# Fitting an antibody to a charged helical surface

How does an antibody recognize a surface that carries both kinds of charge? This site on a YCII-related domain-containing protein from Bacteroidota mixes acidic, basic and uncharged side chains across helices and adjoining loops. Covering a charged group strips away its water, so a binder must offer suitable partners in return.

Target sequence: MKHLHTALLLVLPSLAIAQRTFDVTIADSTYHMKQYWFVLYTTGPDTTQLDSSTSADLLKAHLAHQGEQAKRGLIQVGGPFGDKSNWRGLLLYDCETKEEVEGYLRQDPFVQRGKLAYDIHPWYGAIGTVLRYRGSTSALPSIMRS

Starting antibody Fv: VH: QVQLQESGPGLVKPSETLSLTCTVSGFSISNYDWHWVRQAPGKGLEWLGVIFRSGTTNYNTPFTSRLTISVDTSKNQFSLKLSSVTAADTAVYYCARESSFNFDHWGQGTLVTVSS VL: EIVLTQSPDFQSVTPKEKVTITCRASQSIVFALHWYQQKPDQSPKLLIKHADELVSGIPSRFSGSGSGTDFTLTINSLEAEDAATYYCQQTIDILVTFGQGTKLEIK

Computed backbone of the complex, before any changes:
């Protein structure tokens, strides 16, 4: 039992590299796995301090951009990190390719201004196990904190 | 390998509804966003609207009262209905796939003539 | 509505010459401008995305530049097969718009 679970976990990364979707059976339950795109937003190269009105306008535009992508069914989960580090936030995208995701990120106002940069990684999760955020069905939380 | 093909009547009477279907092969329609664009004879491209993979739609302002875009995932098709047509709606109608704001695949287009 | 104005509307060109087409937006669209080629009786074909990214399979004689309101499509050393109508497109707004088109013909 324990060795089977360990061996199954070690095999999952190899199978997931070959396909976006696959099934895994664990203890008589079948999980429908899917490859998503994990986006790590990081502090961008433009470190200039913006005045409060410019910051508010950028934040509003950033939230609108993310809200549209959520409404389009692209962003599944998103939110800022709660600590003070180079890691600013995460997004999970349900898209076919990394290139598609990068196209959406490039039109984020914070990315366009150089306030955010990003890293994109394949991430594997069970379909329907992505967090459901109660209380923010119309917009994603801001990635930028000031 | 991705192919988009418009189909529907080539002739529509004024005041009636123009109805077109785009059949998609090579990719699942649920994984992309889908647009309709038209081109009147000798004129430029005019964007009509989009249906997103979520089922949400956006229509160009002049068409908001007349245009309906819908999807049938079981047939891998999406459709356009334009009501109350006039001669000004005579055009070649294109369907197009969007990925990352880019219309990277287009159907071959179908001419629809609105004739009194 | 964001209006895209192309220049020129029409140009007669000689093979091997450099051709420049401009697109001006009525307000800033940052980098959200894309270029399409449409040959006679054909569907539009994407050439350049996000102002300056050449699409895979498009010849390297095509290039794009610009940001904000002023954008340029350049064809270095024109070939006869490049005779077509060229359209710019913006996607910064939820209402997609196209420029009016620039027709290139071979002399």
């Amino acid at each position: 039992m324990k060795h089977l679970h360990t061996a199954l976990l070690l095999v999952l990364p190899s199978l997931a590299i070959a396909q976006r979707t696959f099934d895994v059976t664990i203890a008589d339950s079948t999980y429908h796995m899917k490859q998503y795109w994990f986006v790590l937003y990081t502090t961008g190269p433009d470190t200039t301090q913006l005045d409060s009105s410019t910051s508010a306008d950028l934040l509003k535009a950033h939230l609108a951009h993310q809200g549209e992508q959520a409404k389009r069914g692209l962003i599944q989960v998103g939110g800022p990190f709660g600590d003070k580090s180079n890691w600013r936030g995460l997004l999970l995208y349900d898209c076919e390719t990394k290139e598609e995701v990068e196209g959406y990120l490039r039109q984020d106002p914070f990315v366009q201004r150089g306030k955010l940069a990003y890293d994109i990684h394949p991430w594997y999760g069970a379909i329907g196990t992505v967090l459901r955020y109660r209380g923010s069905t119309s917009a994603l939380p801001s990635i930028m904190r000031s | 390998q991705v192919q988009l093909q418009e189909s529907g009547p080539g002739l529509v009477k004024p005041s009636e509804t123009l109805s077109l279907t785009c059949t998609v092969s090579g990719f699942s329609i649920s994984n992309y966003d889908w647009h309709w664009v038209r081109q009147a004879p000798g004129k430029g491209l005019e964007w009509l609207g989009v249906i997103f993979r979520s089922g949400t739609t956006n229509y160009n302002t002049p068409f908001t009262s007349r245009l309906t875009i819908s999807v049938d995932t079981s047939k891998n098709q999406f459709s356009l209905k334009l009501s109350s047509v006039t001669a000004a709606d005579t055009a070649v109608y294109y369907c197009a796939r969007e990925s990352s704001f880019n219309f990277d695949h287009w159907g071959q287009g179908t001419l629809v003539t609105v004739s009194s | 509505e964001i209006v895209l104005t192309q220049s020129p509307d029409f140009q007669s060109v000689t093979p091997k010459e450099k051709v420049t087409i401009t697109c001006r937006a009525s307000q800033s669209i940052v980098f959200a401008l894309h270029w399409y080629q449409q040959k006679p009786d054909q569907s539009p074909k994407l050439l350049i995305k996000h102002a300056d990214e050449l699409v895979s399979g498009i010849p390297s004689r095509f290039s794009g530049s610009g940001s904000g309101t002023d954008f340029t499509l350049t064809i270095n050393s024109l070939e006869a097969e490049d005779a077509a109508t060229y359209y710019c497109q913006q996607t910064i707004d939820i209402l997609v718009t196209f420029g009016q088109g620039t027709k290139l013909e071979i002399k």

All structures and effects described here are computed predictions, unverified by experiment. Numbering is sequential along each chain. Antibody residues are marked heavy or light, and all others belong to the target.

At the start, heavy Asp33, heavy Glu98 and heavy Phe52 meet the target's Arg72. Heavy Arg53 pairs with Glu100, heavy Phe101 lies against a helix, and light Glu53 pairs with Arg106. Each mutant is made from and compared with the current lead, initially this design.

## 1. Heavy F101L

Given heavy F101L, the model would expect greatly diminished binding. In CDR-H3, heavy Phe101 rests against Gly103, Tyr104 and Gln107, whereas the leucine mutant has no reliable pose. Glycine leaves a helix's backbone exposed, and a flat ring may cover that patch better than a branched side chain.

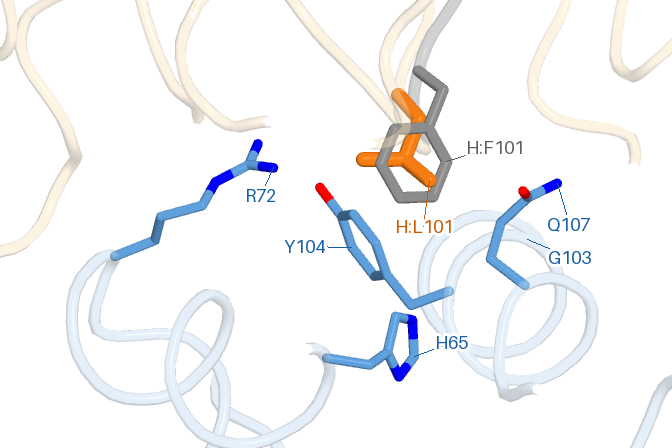
Heavy F101L, with the old side chain gray, the new one orange, and target residues including Gly103, Tyr104 and Gln107 blue. Dashes in these pictures mark polar contacts in a single prediction; only those that persist from model to model count as bonds in the text.

## 2. Heavy F52I + heavy F101W

Heavy F52I + heavy F101W is predicted to weaken binding severely. The first substitution removes the CDR-H2 ring that lies against Arg72, and the second enlarges the ring beside Tyr104. The model cannot place this antibody confidently, and either lost packing or added bulk could be responsible.

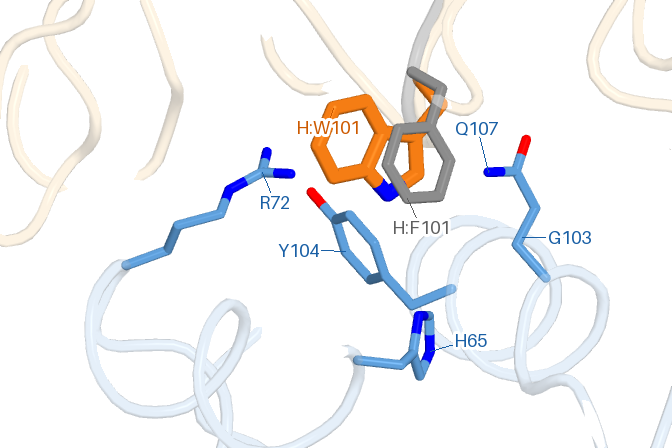
Heavy F101W, laid onto the earlier design's pose, near target Gly103, Tyr104 and Gln107.

## 3. Heavy F52Y + heavy E98D

Where heavy F52Y + heavy E98D is made, predicted affinity falls steeply. Both positions originally contact Arg72, heavy Phe52 by packing and heavy Glu98 by a salt bridge from CDR-H3. With a hydroxyl on the ring and the acid one methylene shorter, no dependable complex emerges. This mutant alone cannot separate the two effects.

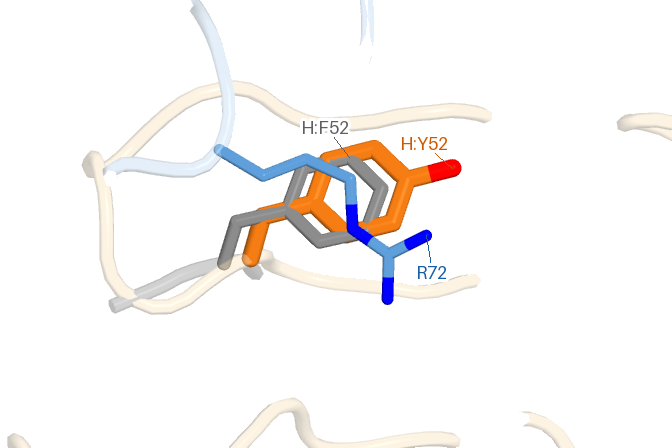
Heavy F52Y beside target Arg72.

## 4. Heavy F101V

Should heavy F101V be made, recognition of the target is expected to deteriorate sharply. The binding geometry becomes uncertain. Valine is hydrophobic but short, and probably cannot span Gly103, Tyr104 and Gln107 as the ring does.

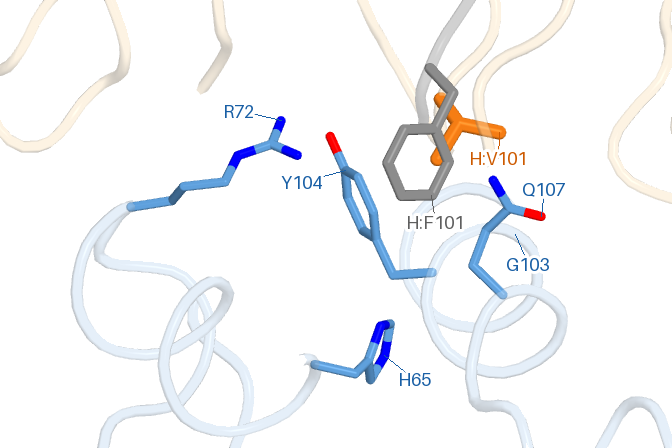
Heavy F101V with target Gly103, Tyr104 and Gln107.

## 5. Heavy F52Y

Here's the takeaway for heavy F52Y: predicted binding improves, and this mutant becomes the current lead. Heavy Tyr52 lies against Arg72 as the phenylalanine did, while heavy Thr56 loses its packing with Lys71 and heavy Ser100 with Gly103. These contacts do not explain the gain. The result does, however, implicate heavy E98D in mutant 3.

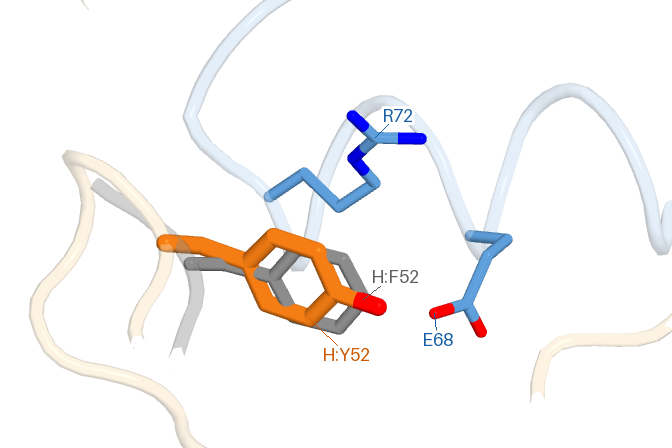
Heavy F52Y with target Glu68 and Arg72.

## 6. Light V30S + light I92F

Given light V30S + light I92F, the model would expect essentially unaltered binding. In CDR-L1, light Ser30 trades valine's packing against Gln112 for a hydrogen bond. In CDR-L3, light Ile92 only grazes Gln107, and its replacement finds no lasting partner. Heavy Thr56 also loses a hydrogen bond to the Lys71 backbone. Gains and losses may cancel, and the pair is not retained.

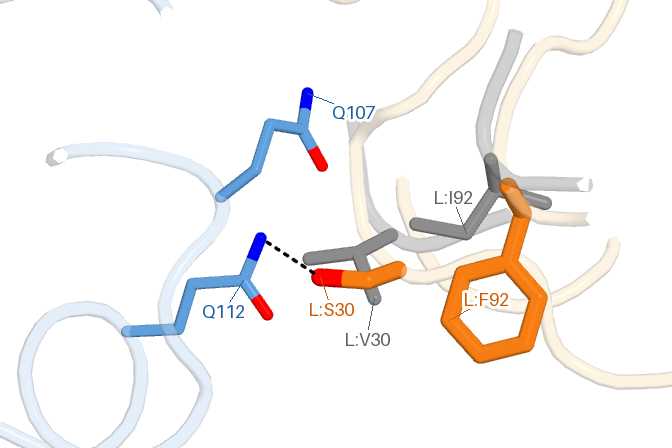
Light V30S + light I92F with target Gln107 and Gln112.

## 7. Heavy E98R + light V30I

Heavy E98R + light V30I greatly weakens modelled binding, leaving no trustworthy pose. The light substitution adds one carbon beside Gln112, while the heavy one replaces a salt-bridge partner of Arg72 with a positive charge. Repulsion is the likelier cause, though it is not isolated here.

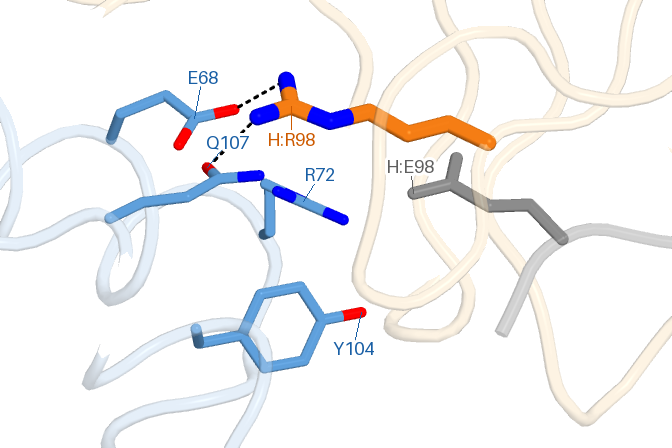
Heavy E98R among target Glu68, Arg72, Tyr104 and Gln107.

## 8. Heavy S99R + light V30A

Where heavy S99R + light V30A is made, computed affinity climbs, and both substitutions enter the current lead. Heavy Ser99 in CDR-H3 scarcely reaches Glu100 and Tyr104. Heavy Arg99 packs against Glu100, forms a salt bridge with it and hydrogen-bonds to Thr97. Light Ala30, meanwhile, gives up most of the contact with Gln112.

Elsewhere, heavy Tyr32 gains a hydrogen bond to Glu96 as heavy Asn31 lets go of that residue. Heavy Arg53 gains one to Tyr104, and heavy Ser100 returns to Gly103. A long cation entering an acidic patch plausibly explains the improvement, but the alanine may contribute.

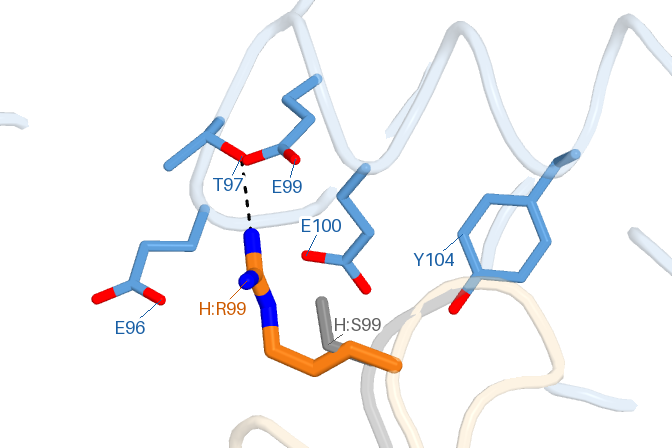
Heavy S99R with target Glu96, Thr97, Glu99, Glu100 and Tyr104.

## 9. Light A30S + light A32G

Should light A30S + light A32G be made, recognition is predicted to improve, so both CDR-L1 substitutions are carried forward. Light Ser30 restores packing against Gln112, while light Gly32 only brushes Gln107, where the alanine sat closely. Packing is also lost between heavy Ser100 and Glu100, and between light His50 and Arg106. The contacts offer no clear explanation, although glycine might let the loop settle more comfortably.

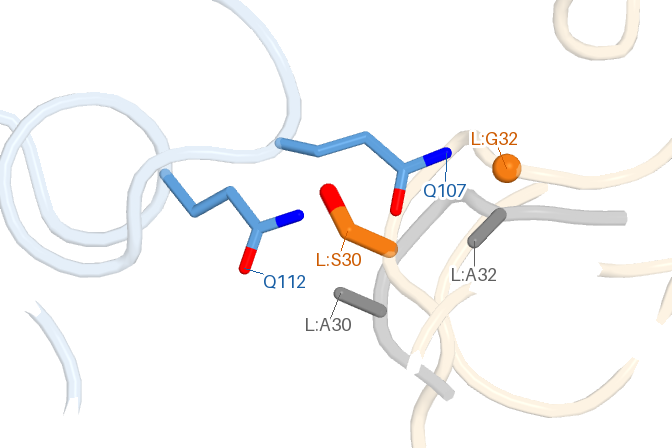
Light A30S + light A32G with target Gln107 and Gln112.

## 10. Heavy F101L

Here's the takeaway for heavy F101L in the current lead: predicted binding deteriorates greatly. This time a pose is resolved, and heavy Leu101 touches Tyr104 and Gln107, just as phenylalanine does. The identity of the partners therefore cannot explain the loss. The ring's breadth or aromatic character may make the same contacts more favorable.

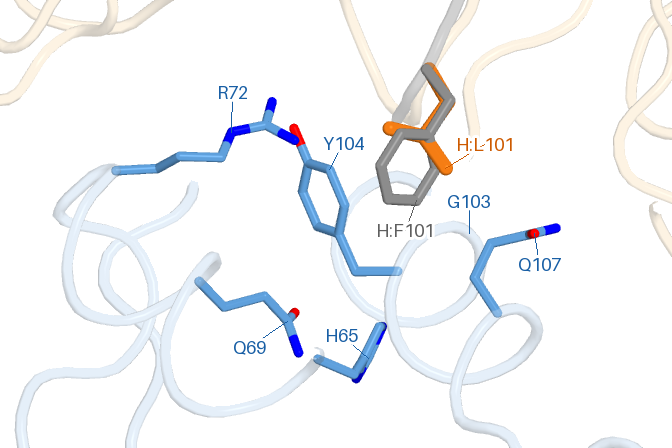
Heavy F101L near target Gly103, Tyr104 and Gln107.

## 11. Heavy T56S + heavy F101I

Given heavy T56S + heavy F101I, the model would expect much poorer binding. Heavy Thr56 in CDR-H2 packs against Lys71 and hydrogen-bonds to its backbone in the current lead. Serine keeps the hydroxyl but drops a methyl, while isoleucine removes the ring beside Tyr104 and Gln107. No convincing pose results, and the earlier single mutants make the missing ring the stronger suspect.

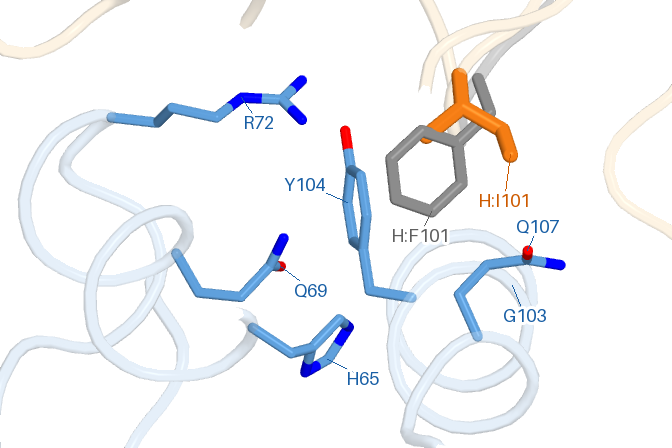
Heavy F101I near target Gly103, Tyr104 and Gln107.

## 12. Heavy E98D + heavy R99S

Heavy E98D + heavy R99S is predicted to weaken binding drastically. Heavy Asp98 preserves the salt bridge to Arg72. Heavy Arg99, which in the current lead pairs with Glu96 and lies against Glu100, gives way to a serine that hardly meets Glu100.

Hydrogen bonds also shift: heavy Asn31 replaces heavy Tyr32 at Glu96, light Ser30 gains one to Gln112, and heavy Thr56 loses its bond to Lys71. Removing the arginine probably costs something, and mutants 3 and 5 suggest that the shorter acid does too, even if its bridge survives.

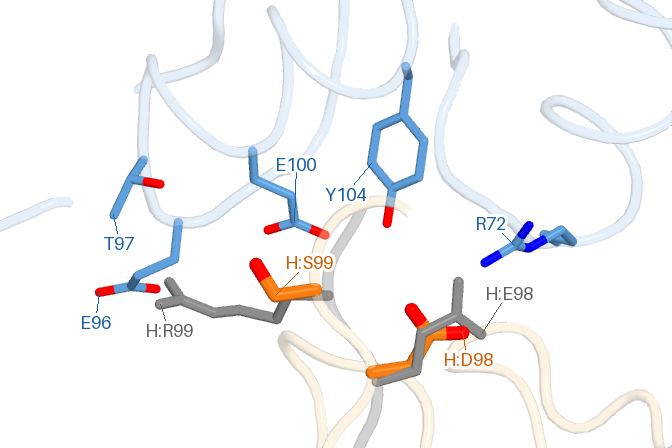
Heavy E98D + heavy R99S with target Arg72, Glu96 and Glu100.

## 13. Heavy D33L + light E53R

Where heavy D33L + light E53R is made, modelled affinity plunges, and the antibody has no well-defined placement. Heavy Asp33 in CDR-H1 normally forms a salt bridge with Arg72, as light Glu53 in CDR-L2 does with Arg106. Leucine removes one complementary charge and arginine reverses the other, so either could account for the loss.

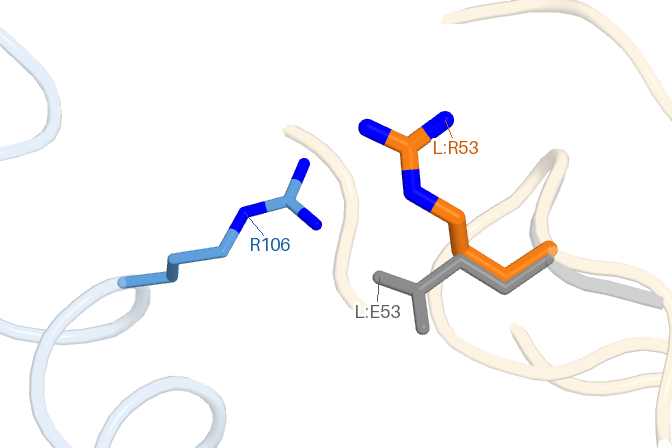
Light E53R, laid onto the earlier design's pose, beside target Arg106.

## 14. Heavy Y32K + heavy S54W

Should heavy Y32K + heavy S54W be made, recognition is expected to deteriorate severely. Heavy Tyr32 packs against Glu96 and hydrogen-bonds to it. Heavy Ser54 nestles against Arg72, with hydrogen bonds to the backbones of Lys71 and Arg72. The mutant cannot be positioned reliably. Tryptophan may be too large for so close an approach, and lysine, despite its suitable charge, may not replace the ring.

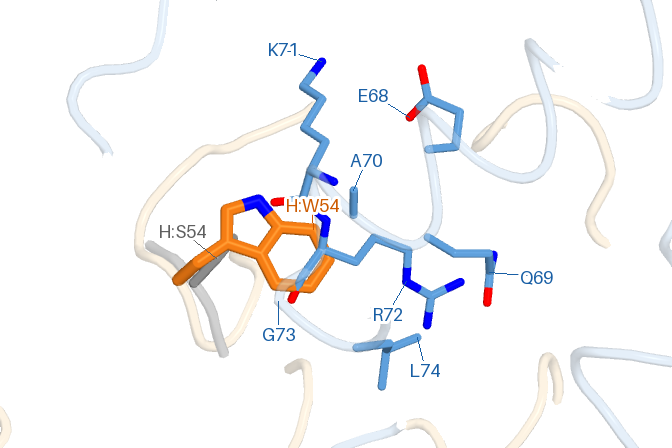
Heavy S54W, laid onto the earlier design's pose, near target Lys71, Arg72 and Gly73.

## 15. Heavy R99S + heavy F101I

Here's the takeaway for heavy R99S + heavy F101I: computed binding deteriorates sharply, with no credible pose. CDR-H3 gives up both the arginine that meets Glu96 and Glu100 and the ring that meets Tyr104 and Gln107. Both losses may matter, but their shares are unknown.

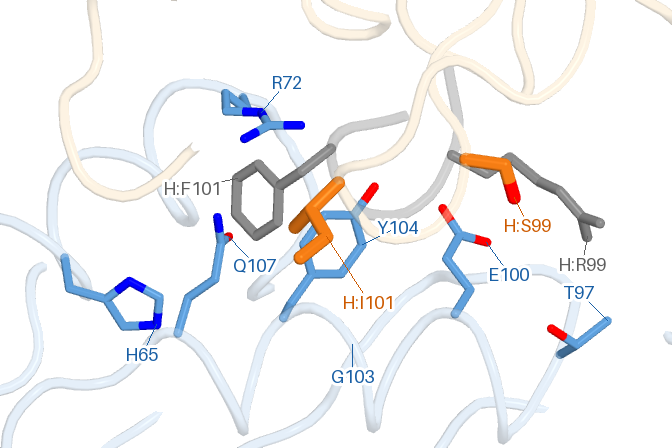
Heavy R99S + heavy F101I with target Glu100, Tyr104 and Gln107.

## 16. Heavy R53L

Given heavy R53L, the model would expect greatly diminished binding. From CDR-H2, heavy Arg53 packs against Leu74, forms a salt bridge with Glu100 and hydrogen-bonds to Tyr104. Leucine could supply only the packing, and the model settles on no confident arrangement. This single substitution suggests that arginine's reach and polar tip both matter.

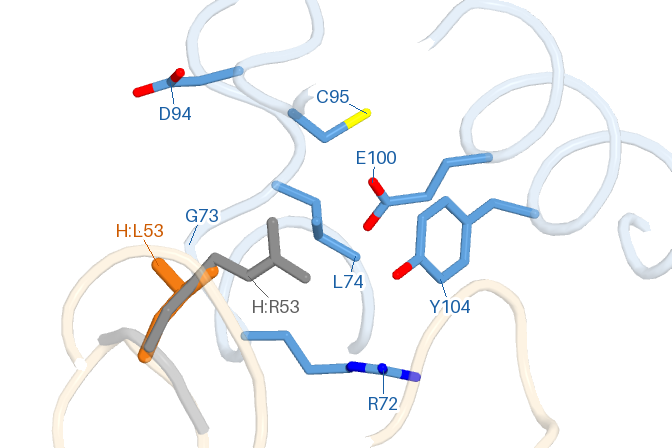
Heavy R53L, laid onto the earlier design's pose, near target Leu74, Glu100 and Tyr104.

## 17. Heavy F101I + light S30V

Heavy F101I + light S30V strongly weakens predicted binding and leaves the pose in doubt. Light Ser30 lies against Gln112, as valine did in earlier leads. Losing the ring at Tyr104 and Gln107 is thus the more plausible cause, though the pair does not prove it.

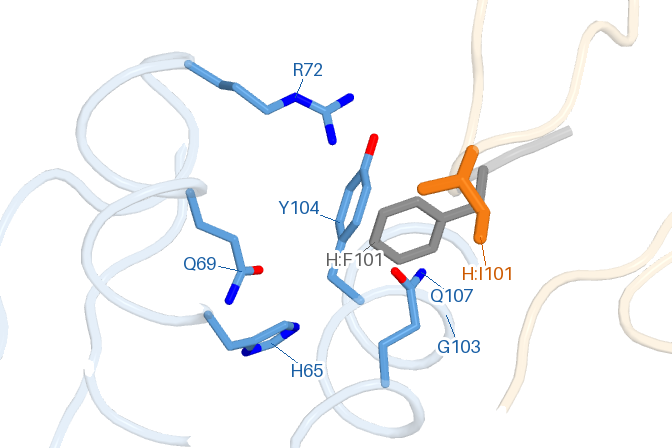
Heavy F101I with target Gly103, Tyr104 and Gln107.

## The resulting design

The best design overall is mutant 9, which differs from the start by heavy F52Y + heavy S99R + light V30S + light A32G. It is predicted to bind far better than the starting antibody, and its interface is modelled with moderate confidence.

Final sequence: VH: QVQLQESGPGLVKPSETLSLTCTVSGFSISNYDWHWVRQAPGKGLEWLGVIYRSGTTNYNTPFTSRLTISVDTSKNQFSLKLSSVTAADTAVYYCARERSFNFDHWGQGTLVTVSS VL: EIVLTQSPDFQSVTPKEKVTITCRASQSISFGLHWYQQKPDQSPKLLIKHADELVSGIPSRFSGSGSGTDFTLTINSLEAEDAATYYCQQTIDILVTFGQGTKLEIK

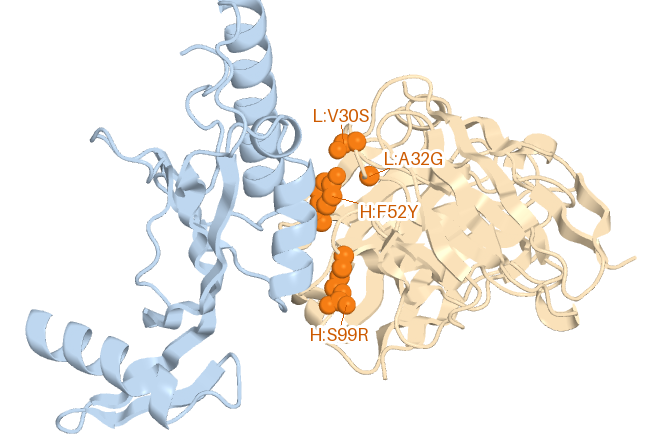
The whole final complex, with the target pale blue, the binder pale orange and side chains that differ from the start as orange spheres.

## What this target wants from a binder

The predictions favor surrounding the target's Arg72 with two acids and a ring: heavy Asp33, heavy Glu98 and heavy Tyr52. That tyrosine is the only gain traced to a single substitution. Opposite Glu96 and Glu100, they favor long positive side chains, with direct evidence for heavy Arg53 and evidence from paired substitutions for heavy Arg99. Against Tyr104 and Gln107, they favor heavy Phe101. Leucine and valine fare poorly there alone, as do isoleucine and tryptophan in combinations.

Around this core, the preferred design keeps small heavy Ser54 near the target backbone, heavy Tyr32 on Glu96 and acidic light Glu53 opposite Arg106. CDR-L1 appears more tolerant, with light Ser30 and light Gly32 favored together.

The predictions argue most clearly against replacing heavy Phe101 or heavy Arg53 with aliphatic residues. More tentatively, they discourage shortening heavy Glu98, removing or reversing complementary charges, and adding bulk at heavy Ser54.